Researcher: The target is a tetratricopeptide-like helical protein from Akanthomyces: MANDDFEVRERLEELEAVPTDERWEWIKTNDDDLVAGSADENPNPDWPAVVKLAEEMLTRIQVWPEFHFLEVGILRTKTKALREMRHPGAEKAKEIYNRKLLATPAGKAEAKERERKAVLAAAEKAAAGLDGYDTLEQLKWTENKLAEAQALTKAGKCDAALTILDGIIERFQHWPLIVDLFEANVYYEKSVAVKVLFGAHAAKEWDAKSKKTTEK

The starting nanobody, numbered sequentially along its chain, is: QVQLVESGGGSVQAGGSLRLSCAASGSISSFYVIAWFRQAPGKGREGVAVIHRKKLYADAVKGRFTISQDNAKNTLYLQMNSLKPEDTAMYYCAATSPRFRAGAVRLSDLMDYWGQGTQVTVSS

Here is the predicted structure of the unmutated complex.
């Protein structure tokens, strides 16, 4: 075993022995210093000192689990400091920070929202590209997508079916003649998929929309 | 029930013209959608020209084919100009009043009435 591995383990054992009240006092003092040292209001930051403090804090919270909630903030500050220094380690630090961020509930929620926005932007771009299509081309596209969604529903892949159906519905405001021809049928197919996934009560809205459309 | 009868099909050389007629036994002005479909050998039936508030055409025939109707004669027409070998197909006239049928995913699935078809053959 390398000599540095033994020294690291011995240091961590010493830190584990620190009493809870002393852990809190140390963390409070040093987190305040980290925040002050890296603040935008600091006109002359000592970025090497910020990195050194962040690394010491990361070492201690490794064995002080009550402070794991600080890890992402400390990594963000370390990454900022390394970037300001133009340090070659800045990219590695960013990768570690992003990985740890995605492991938190807040980071997962942000990633999910970013993905949702990207999907909506792609659908909006595709719809704009289809606005120049002849109405009969729009009809053919709609027929094919509706048939695909119906086949997916029958195969039990109702989430995929709903994605397609919502893409058709999104185009209704751009394709008024397709609305006149297929609106009721699209709502009907959506009611079928929603019923499988979420039950009859949830499907009631879409079934009612289909019926109301046929009455126009 | 309404009957639809196509006529005017035949053989023609590429670049030629044909006019298809579809005679209806009832008033064609009462239909929600009236259309010409075609089916080439080994292919599915596809919409060619549709009247639904506007005249609509498949890309392959746009500028060459014209759909029209004469309500006094209860007759639907398809004027086909600049014919190509790819236009070779059985041509059908179709119509419907209702706009919804549960489980329908294609316009052809919504059609209540179909003619027997008239063959169009375009030789090179």
């Amino acid at each position: 075993m390398a000599n540095d591995d033994f020294e690291v383990r011995e240091r961590l054992e010493e830190l584990e022995a620190v009493p809870t009240d002393e852990r809190w006092e140390w963390i409070k003092t040093n987190d305040d210093d980290l925040v002050a040292g890296s603040a935008d209001e600091n006109p002359n930051p000592d970025w090497p000192a910020v990195v050194k403090l962040a690394e010491e804090m990361l070492t201690r919270i490794q064995v002080w689990p009550e402070f794991h909630f600080l890890e992402v903030g400390i990594l963000r500050t370390k990454t900022k400091a390394l970037r300001e220094m133009r340090h070659p380690g800045a990219e590695k630090a960013k990768e570690i920070y992003n990985r740890k961020l995605l492991a938190t509930p807040a980071g997962k929620a942000e990633a999910k929202e970013r993905e949702r926005k990207a999907v909506l932007a792609a659908a909006e771009k595709a719809a704009a590209g289809l606005d120049g299509y002849d109405t009969l081309e729009q009809l053919k596209w709609t027929e094919n997508k509706l048939a695909e969604a119906q086949a997916l529903t029958k195969a039990g892949k109702c989430d995929a079916a709903l994605t397609i159906l919502d893409g058709i519905i999104e185009r209704f405001q751009h394709w008024p003649l397709i609305v006149d021809l297929f609106e009721a049928n699209v709502y009907y197919e959506k009611s079928v998929a929603v019923k499988v996934l979420f039950g009859a009560h949830a499907a009631k809205e879409w079934d009612a929309k289909s019926k109301k459309t046929t009455e126009k | 029930q309404v009957q639809l009868v196509e006529s005017g099909g035949g053989s023609v050389q590429a670049g030629g013209s044909l006019r298809l007629s579809c005679a209806a036994s009832g008033s064609i002005s009462s239909f929600y959608v009236i259309a010409w479909f075609r089916q080439a050998p080994g292919k599915g039936r596809e919409g060619v020209a549709v009247i639904h508030r506007k005249k609509l055409y498949a890309d392959a025939v746009k500028g060459r084919f014209t759909i029209s109707q004469d309500n006094a004669k209860n007759t639907l027409y398809l004027q086909m100009n600049s014919l190509k070998p790819e236009d070779t197909a059985m041509y059908y006239c179709a119509a419907t009043s209702p706009r919804f049928r549960a489980g329908a995913v294609r316009l052809s699935d919504l059609m209540d009435y179909w003619g027997q078809g008239t063959q169009v053959t375009v030789s090179s």

Modeller: Every structure and outcome here is computed, and none comes from a measurement.

Researcher: The first step makes p.Arg99Tyr, p.Phe100Tyr and p.Val105Leu in the binder's CDR3. What happens?

Modeller: The design is predicted to bind more weakly. Position 99 loses its faint contacts. Tyr100 hydrogen-bonds to target Asn185 but gives up phenylalanine's packing against Tyr188, while Leu105 keeps valine's partners. Binder Arg101 and Gly103 lose their backbone hydrogen bonds to target Asn185 and Gln150, suggesting a poorer fit of the loop. The starting design stays.

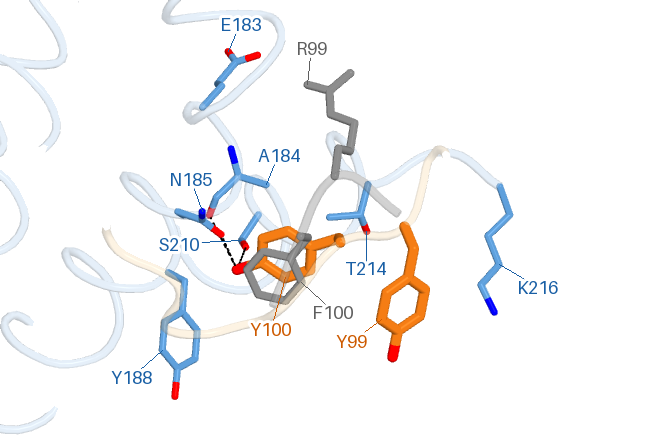
Binder p.Phe100Tyr and p.Arg99Tyr near target Asn185, Tyr188 and Thr214, with old side chains gray, new ones orange and target residues blue. In every panel, a dashed line is a polar contact in that particular model; the description keeps to bonds found in a majority of the models.

Researcher: What about p.Asp59Met in CDR2, with p.Arg106Thr and p.Leu110Tyr in CDR3?

Modeller: Predicted affinity is lower. Met59 removes a negative charge near target Asp134 and Glu137, and Tyr110 adds a hydrogen bond to target Asn185. However, short, neutral Thr106 loses arginine's salt bridge to target Glu143 and hydrogen bond to Asn144, which may outweigh those gains.

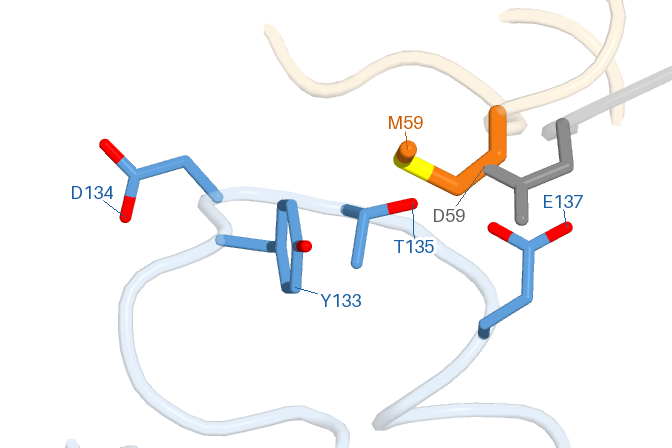
Binder p.Asp59Met beside target Tyr133, Asp134, Thr135 and Glu137.

Researcher: And p.His52Arg alone, in CDR2?

Modeller: It is predicted to be severely damaging. His52 rests against target Leu177, Asp180 and Leu181, whereas arginine keeps only Asp180 and forms no salt bridge. A compact ring probably suits this partly hydrophobic helix surface better than a long, charged chain.

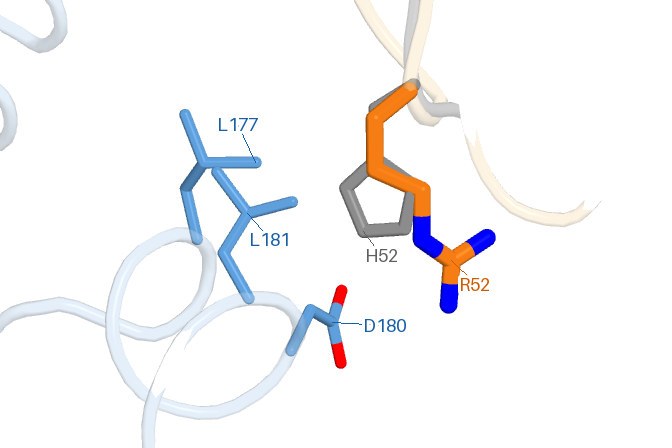
Binder p.His52Arg with target Leu177, Asp180 and Leu181.

Researcher: How does p.Ile34Met in CDR1 fare with p.Arg99Lys and p.Leu110Ile?

Modeller: Predicted affinity is much lower. Position 34 has no stable target contact either way, Lys99 drops arginine's glancing ones, and Ile110 loses leucine's packing against target Phe182. Isoleucine's different branching may matter, but this step doesn't isolate it.

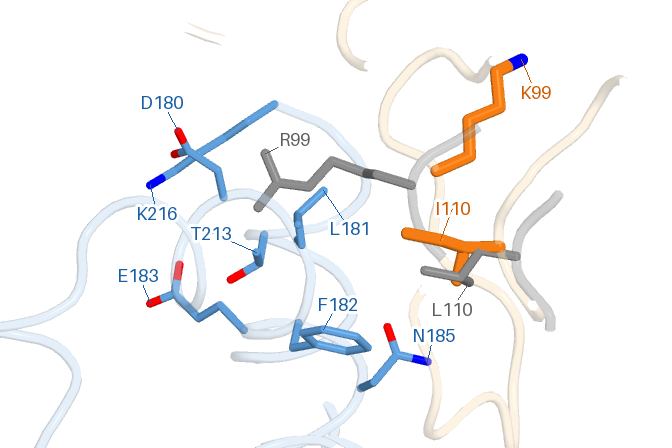
Binder p.Arg99Lys and p.Leu110Ile near target Leu181, Phe182 and Asn185.

Researcher: What does p.Tyr57Arg do in CDR2?

Modeller: It is predicted to be advantageous, giving the best design so far. Tyr57 only grazes target Asp134 and Leu136, and Arg57 has no steady partner. Elsewhere, binder Val33 gains packing against target Leu181, and binder Glu46 a salt bridge to target Lys140, while binder His52, Arg53 and Leu56 each lose a contact. The benefit therefore seems indirect.

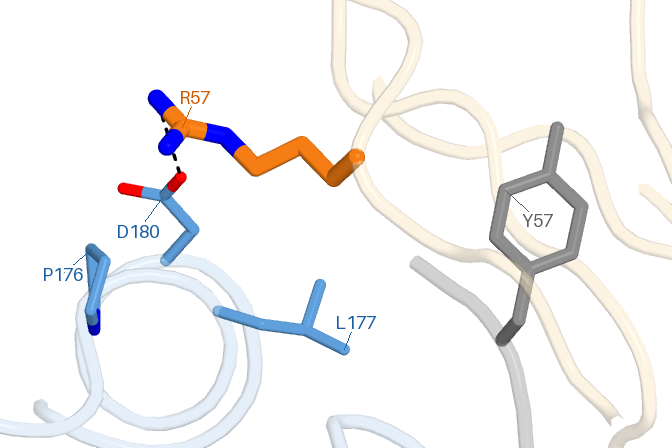
Binder p.Tyr57Arg near target Pro176, Leu177 and Asp180, with the old binder overlaid on the new pose.

Researcher: With Arg57 kept, what comes of p.Ile34Met, p.Asp59Thr and p.Arg99Lys?

Modeller: This design is predicted to bind more tightly, and all three changes carry forward. Where Asp59 merely brushes target Leu136, Thr59 nestles against Thr135, Leu136 and Leu177, plausibly because a neutral side chain with a methyl group suits those leucines. Met34 remains off the interface, and Lys99 loses arginine's hydrogen bond to the backbone of target Lys216. Both also appear in the step with Ile110, so their companion changes seem to matter.

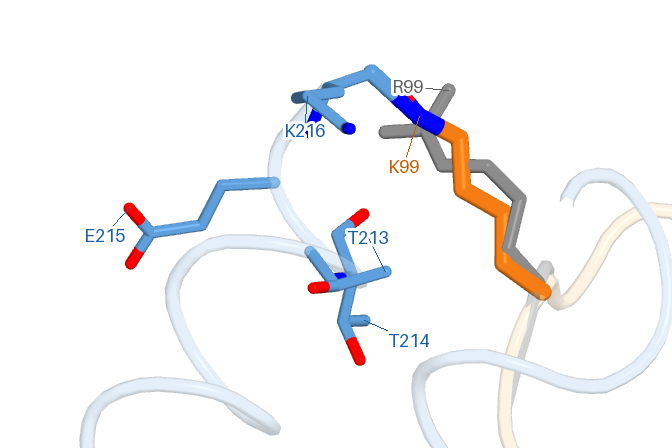
Binder p.Arg99Lys beside target Thr213, Thr214, Glu215 and Lys216.

Researcher: Next is p.Phe100Thr by itself.

Modeller: That is predicted to be damaging. Phe100 lies across target Ala184, Asn185, Tyr188 and Thr214. Threonine reaches only Thr214, and its new hydrogen bond there apparently cannot replace the ring's broad packing.

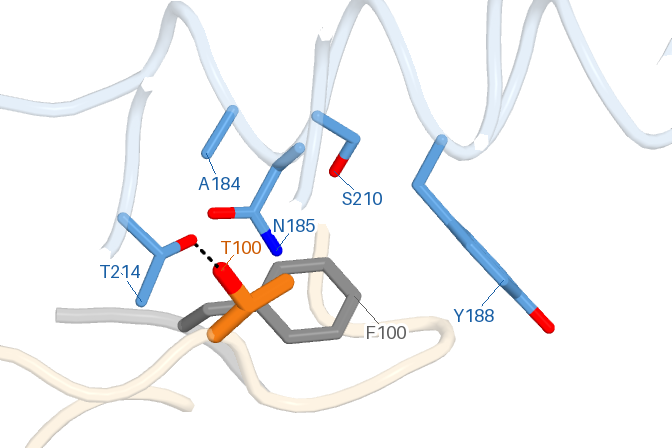
Binder p.Phe100Thr with target Ala184, Asn185, Tyr188 and Thr214.

Researcher: What about p.His52Gly, with p.Val105Gly and p.Leu107Phe in CDR3?

Modeller: Predicted affinity is far lower, and the binder's placement is too uncertain to describe new contacts. Beforehand, His52 touches target Asp180, Val105 covers target Leu146, Ala147 and Gln150, and Leu107 meets target Leu139 and Leu181. The glycines remove packing surface and add flexibility, which may contribute.

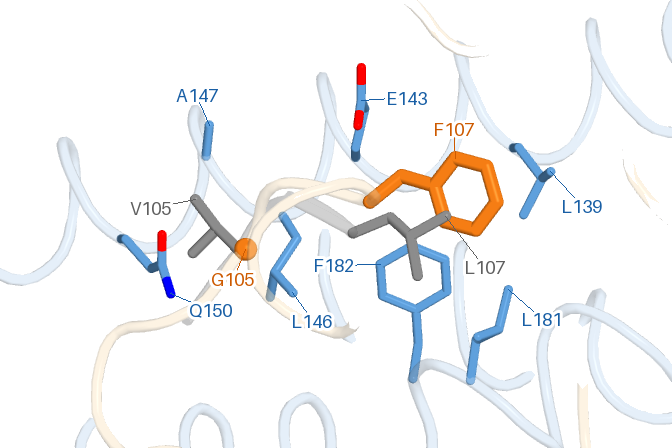
Binder p.Leu107Phe and p.Val105Gly with target Leu139, Leu146, Gln150 and Leu181.

Researcher: And p.Lys99Gln, p.Phe100Leu and p.Val105Leu together?

Modeller: The design is predicted to bind much more weakly. Gln99 stays peripheral, and both leucines keep their predecessors' partners. Binder Arg106 loses its hydrogen bond to target Asn144, but the contacts don't readily explain so large a drop.

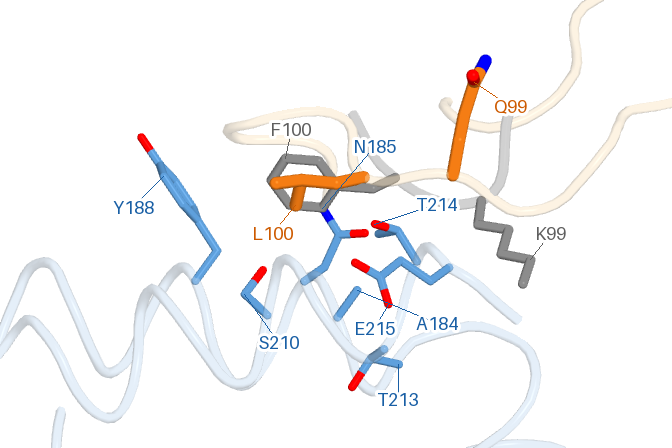
Binder p.Phe100Leu and p.Lys99Gln near target Asn185, Tyr188 and Thr214.

Researcher: Suppose p.Phe100Leu comes with p.Arg101Tyr and p.Leu107Gln, all in CDR3?

Modeller: That combination is predicted to be strongly damaging. Leu100 loses target Thr214, and Gln107 loses target Leu181. Tyr101 keeps the backbone hydrogen bond to target Asn185, which needs no particular side chain. Removing the ring at 100 and placing a polar amide among leucines are both plausible costs.

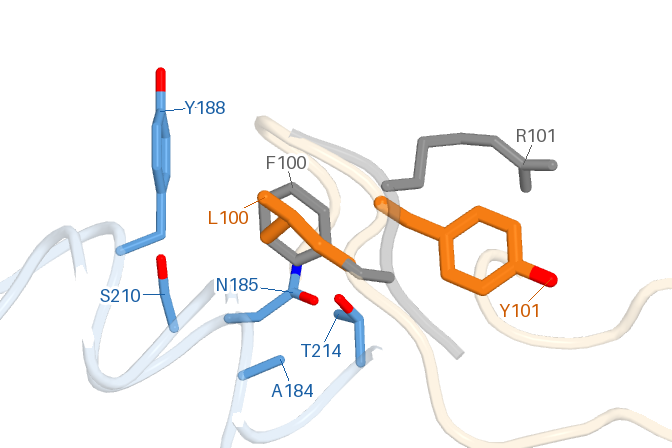
Binder p.Phe100Leu and p.Arg101Tyr with target Ala184, Asn185, Tyr188 and Thr214.

Researcher: What follows from p.Ser97Asn, p.Pro98Val and p.Ala102Leu in the same loop?

Modeller: Predicted affinity is higher, making this the best design so far. Positions 97 and 98 have no lasting target contact before or after. Leu102, like alanine, leans on target Tyr188 and may cover more of its ring. Replacing proline could also relax the loop, so no single change gets the credit. The gain comes despite losing the salt bridge from binder Glu46 to target Lys140.

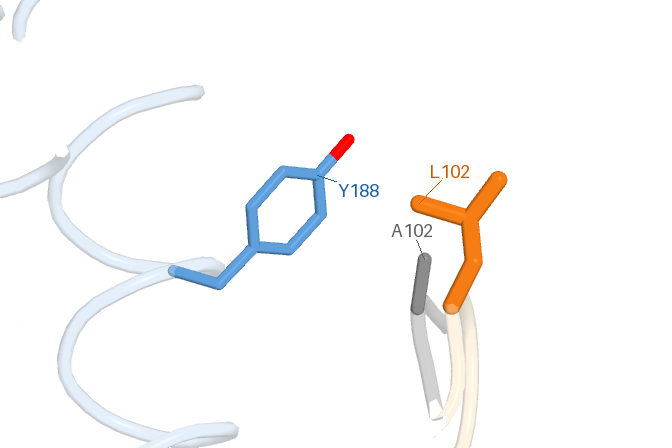
Binder p.Ala102Leu beside target Tyr188.

Researcher: On that background, how do p.Val33Pro in CDR1, p.Lys55Trp in CDR2 and p.Leu107Val fare?

Modeller: They are predicted to be highly damaging together. Positions 33 and 107 both lose target Leu181, although Val107 picks up Phe182. Trp55 trades target Asp180 for Leu177, and binder Arg57 loses the packing against target Pro176 and salt bridge to Asp180 that it has by now. A looser hold on this helix is a likely cause.

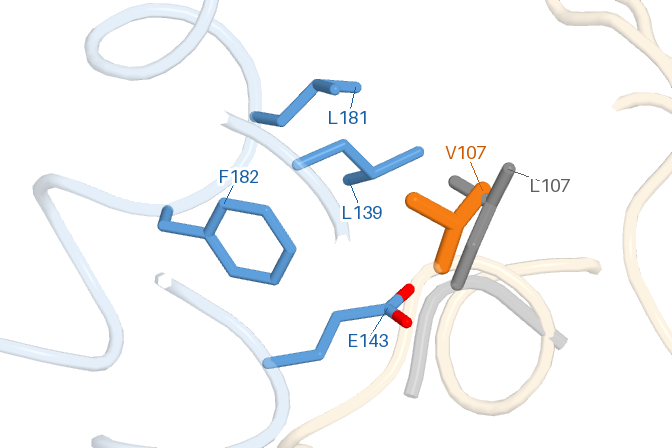
Binder p.Leu107Val near target Leu139, Leu181 and Phe182, with the old binder overlaid on the new pose.

Researcher: And p.Leu107Tyr alone?

Modeller: Predicted affinity is much lower. Tyrosine keeps leucine's contacts and adds packing against target Glu143 and Phe182, while binder Lys55 loses target Asp180. The contacts alone don't explain the result. Perhaps the bulky ring and its hydroxyl fit poorly between target Leu139 and Leu181.

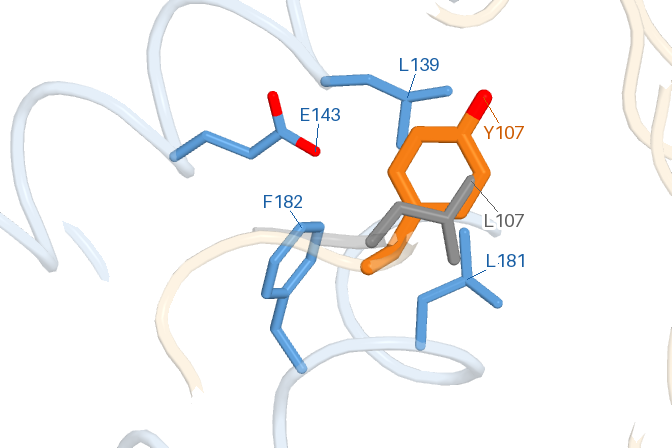
Binder p.Leu107Tyr with target Leu139, Glu143, Leu181 and Phe182.

Researcher: What about p.Phe100His, p.Leu102Val and p.Leu107Phe?

Modeller: This design is predicted to bind far more weakly. His100 gains a hydrogen bond to target Asn185 but loses Tyr188, just as tyrosine does at that position. Val102 and Phe107 keep the existing partners. A more polar ring at 100 may be costly, though the altered shapes at 102 and 107 could also count.

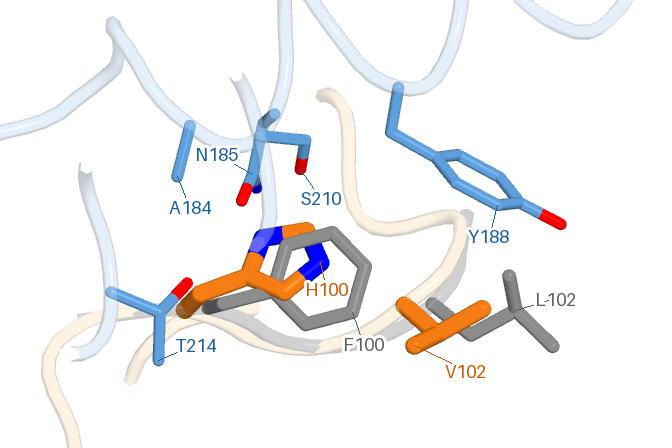
Binder p.Phe100His and p.Leu102Val near target Asn185 and Tyr188, with the old binder overlaid on the new pose.

Researcher: How about p.Val50Pro and p.Thr59Ser in CDR2, plus p.Lys99Tyr?

Modeller: The step is predicted to be damaging. Pro50 still touches target Leu181, and Tyr99 preserves lysine's current contacts with target Thr214 and the Lys216 backbone. Ser59 keeps target Thr135 but loses Leu136 and Leu177. That suggests threonine's methyl group is useful, although proline might also strain the binder's backbone.

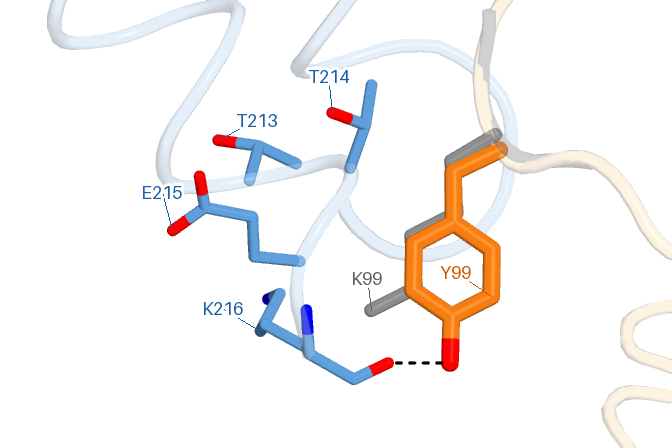
Binder p.Lys99Tyr near target Thr214 and Lys216, with the old binder overlaid on the new pose.

Researcher: What does p.Thr59Arg do alongside p.Ala104Thr and p.Leu110Met in CDR3?

Modeller: Predicted affinity is lower. Thr104 keeps alanine's backbone hydrogen bond to target Asn185 and adds another through its side chain. Met110, like leucine here, makes only light contact. Arg59 skims target Thr135 and Leu177 and loses Leu136, so it may be too long for the space threonine fills.

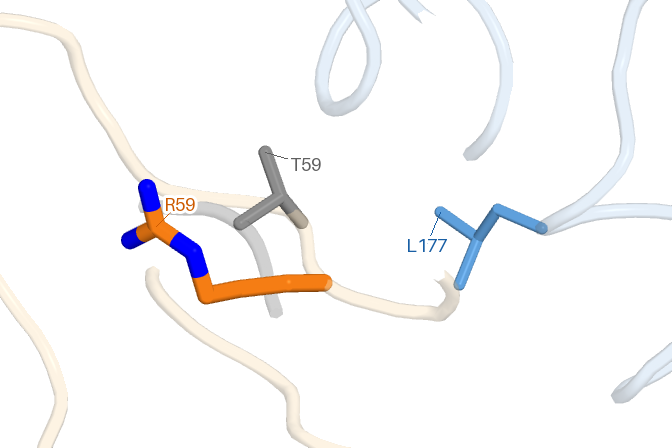
Binder p.Thr59Arg near target Leu177, with the old binder overlaid on the new pose.

Researcher: And the reversions p.Arg57Tyr and p.Thr59Asp, together with p.Leu102Gly?

Modeller: The design is predicted to bind much more weakly, and its pose shifts. Tyr57 exchanges arginine's contacts with target Pro176 and Asp180 for a backbone hydrogen bond to Leu136. Asp59 hydrogen-bonds to target Thr135 but brings its negative charge near Glu137, and Gly102 hardly reaches target Tyr188. Repulsion, the missing salt bridge and reduced packing could all contribute.

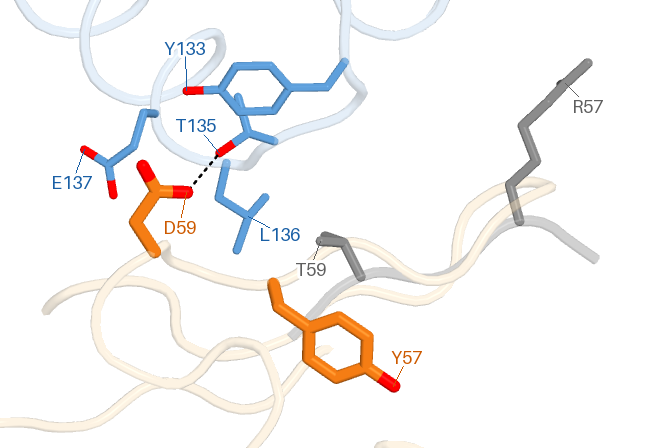
Binder p.Thr59Asp and p.Arg57Tyr near target Thr135, Leu136 and Glu137, with the old binder overlaid on the new pose.

Researcher: Which design is best overall?

Modeller: It carries p.Ile34Met, p.Tyr57Arg, p.Asp59Thr, p.Ser97Asn, p.Pro98Val, p.Arg99Lys and p.Ala102Leu. Its predicted affinity is far higher than the starting design's, and its interface is modelled with confidence. The sequence is: QVQLVESGGGSVQAGGSLRLSCAASGSISSFYVMAWFRQAPGKGREGVAVIHRKKLRATAVKGRFTISQDNAKNTLYLQMNSLKPEDTAMYYCAATNVKFRLGAVRLSDLMDYWGQGTQVTVSS

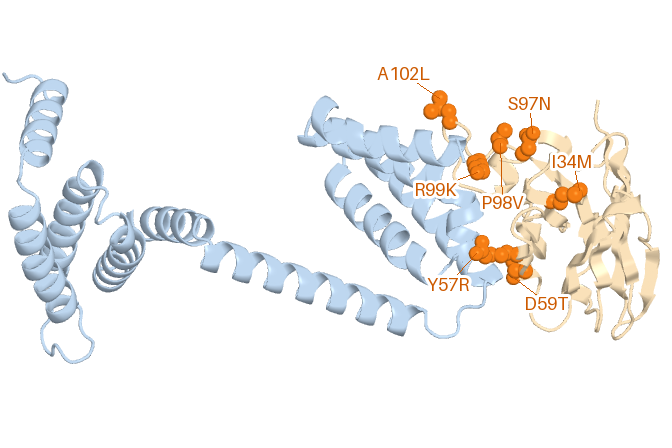
The whole final complex, with the target pale blue, the binder pale orange and side chains that differ from the start as orange spheres.

Researcher: So what does this target want from a binder?

Modeller: The predictions favor a CDR3 that lays well-fitted hydrophobic side chains on the target's helices. Binder Phe100 spans target Ala184, Asn185, Tyr188 and Thr214, and binder Leu107 meets target Leu139 and Leu181; single changes support both choices. Combined changes suggest keeping binder Leu102 against target Tyr188, compact Val105 against target Leu146 and Ala147, and positive Arg106 paired with target Glu143. The loop's backbone hydrogen bonds to target Glu143, Gln150 and Asn185 also appear worth preserving.

In CDR2, they favor His52 beside target Asp180, and Arg57, which ends up forming a salt bridge with that residue. Small, neutral Thr59 appears to suit target Thr135, Leu136 and Leu177, though it is never tested alone.

They disfavor arginine at binder position 52, threonine at 100 and tyrosine at 107. Less directly, they argue against charge at 59, glycine at packing positions, and other replacements of Phe100 or Leu107. On this surface, an added hydrogen bond seems a poor trade for lost hydrophobic packing.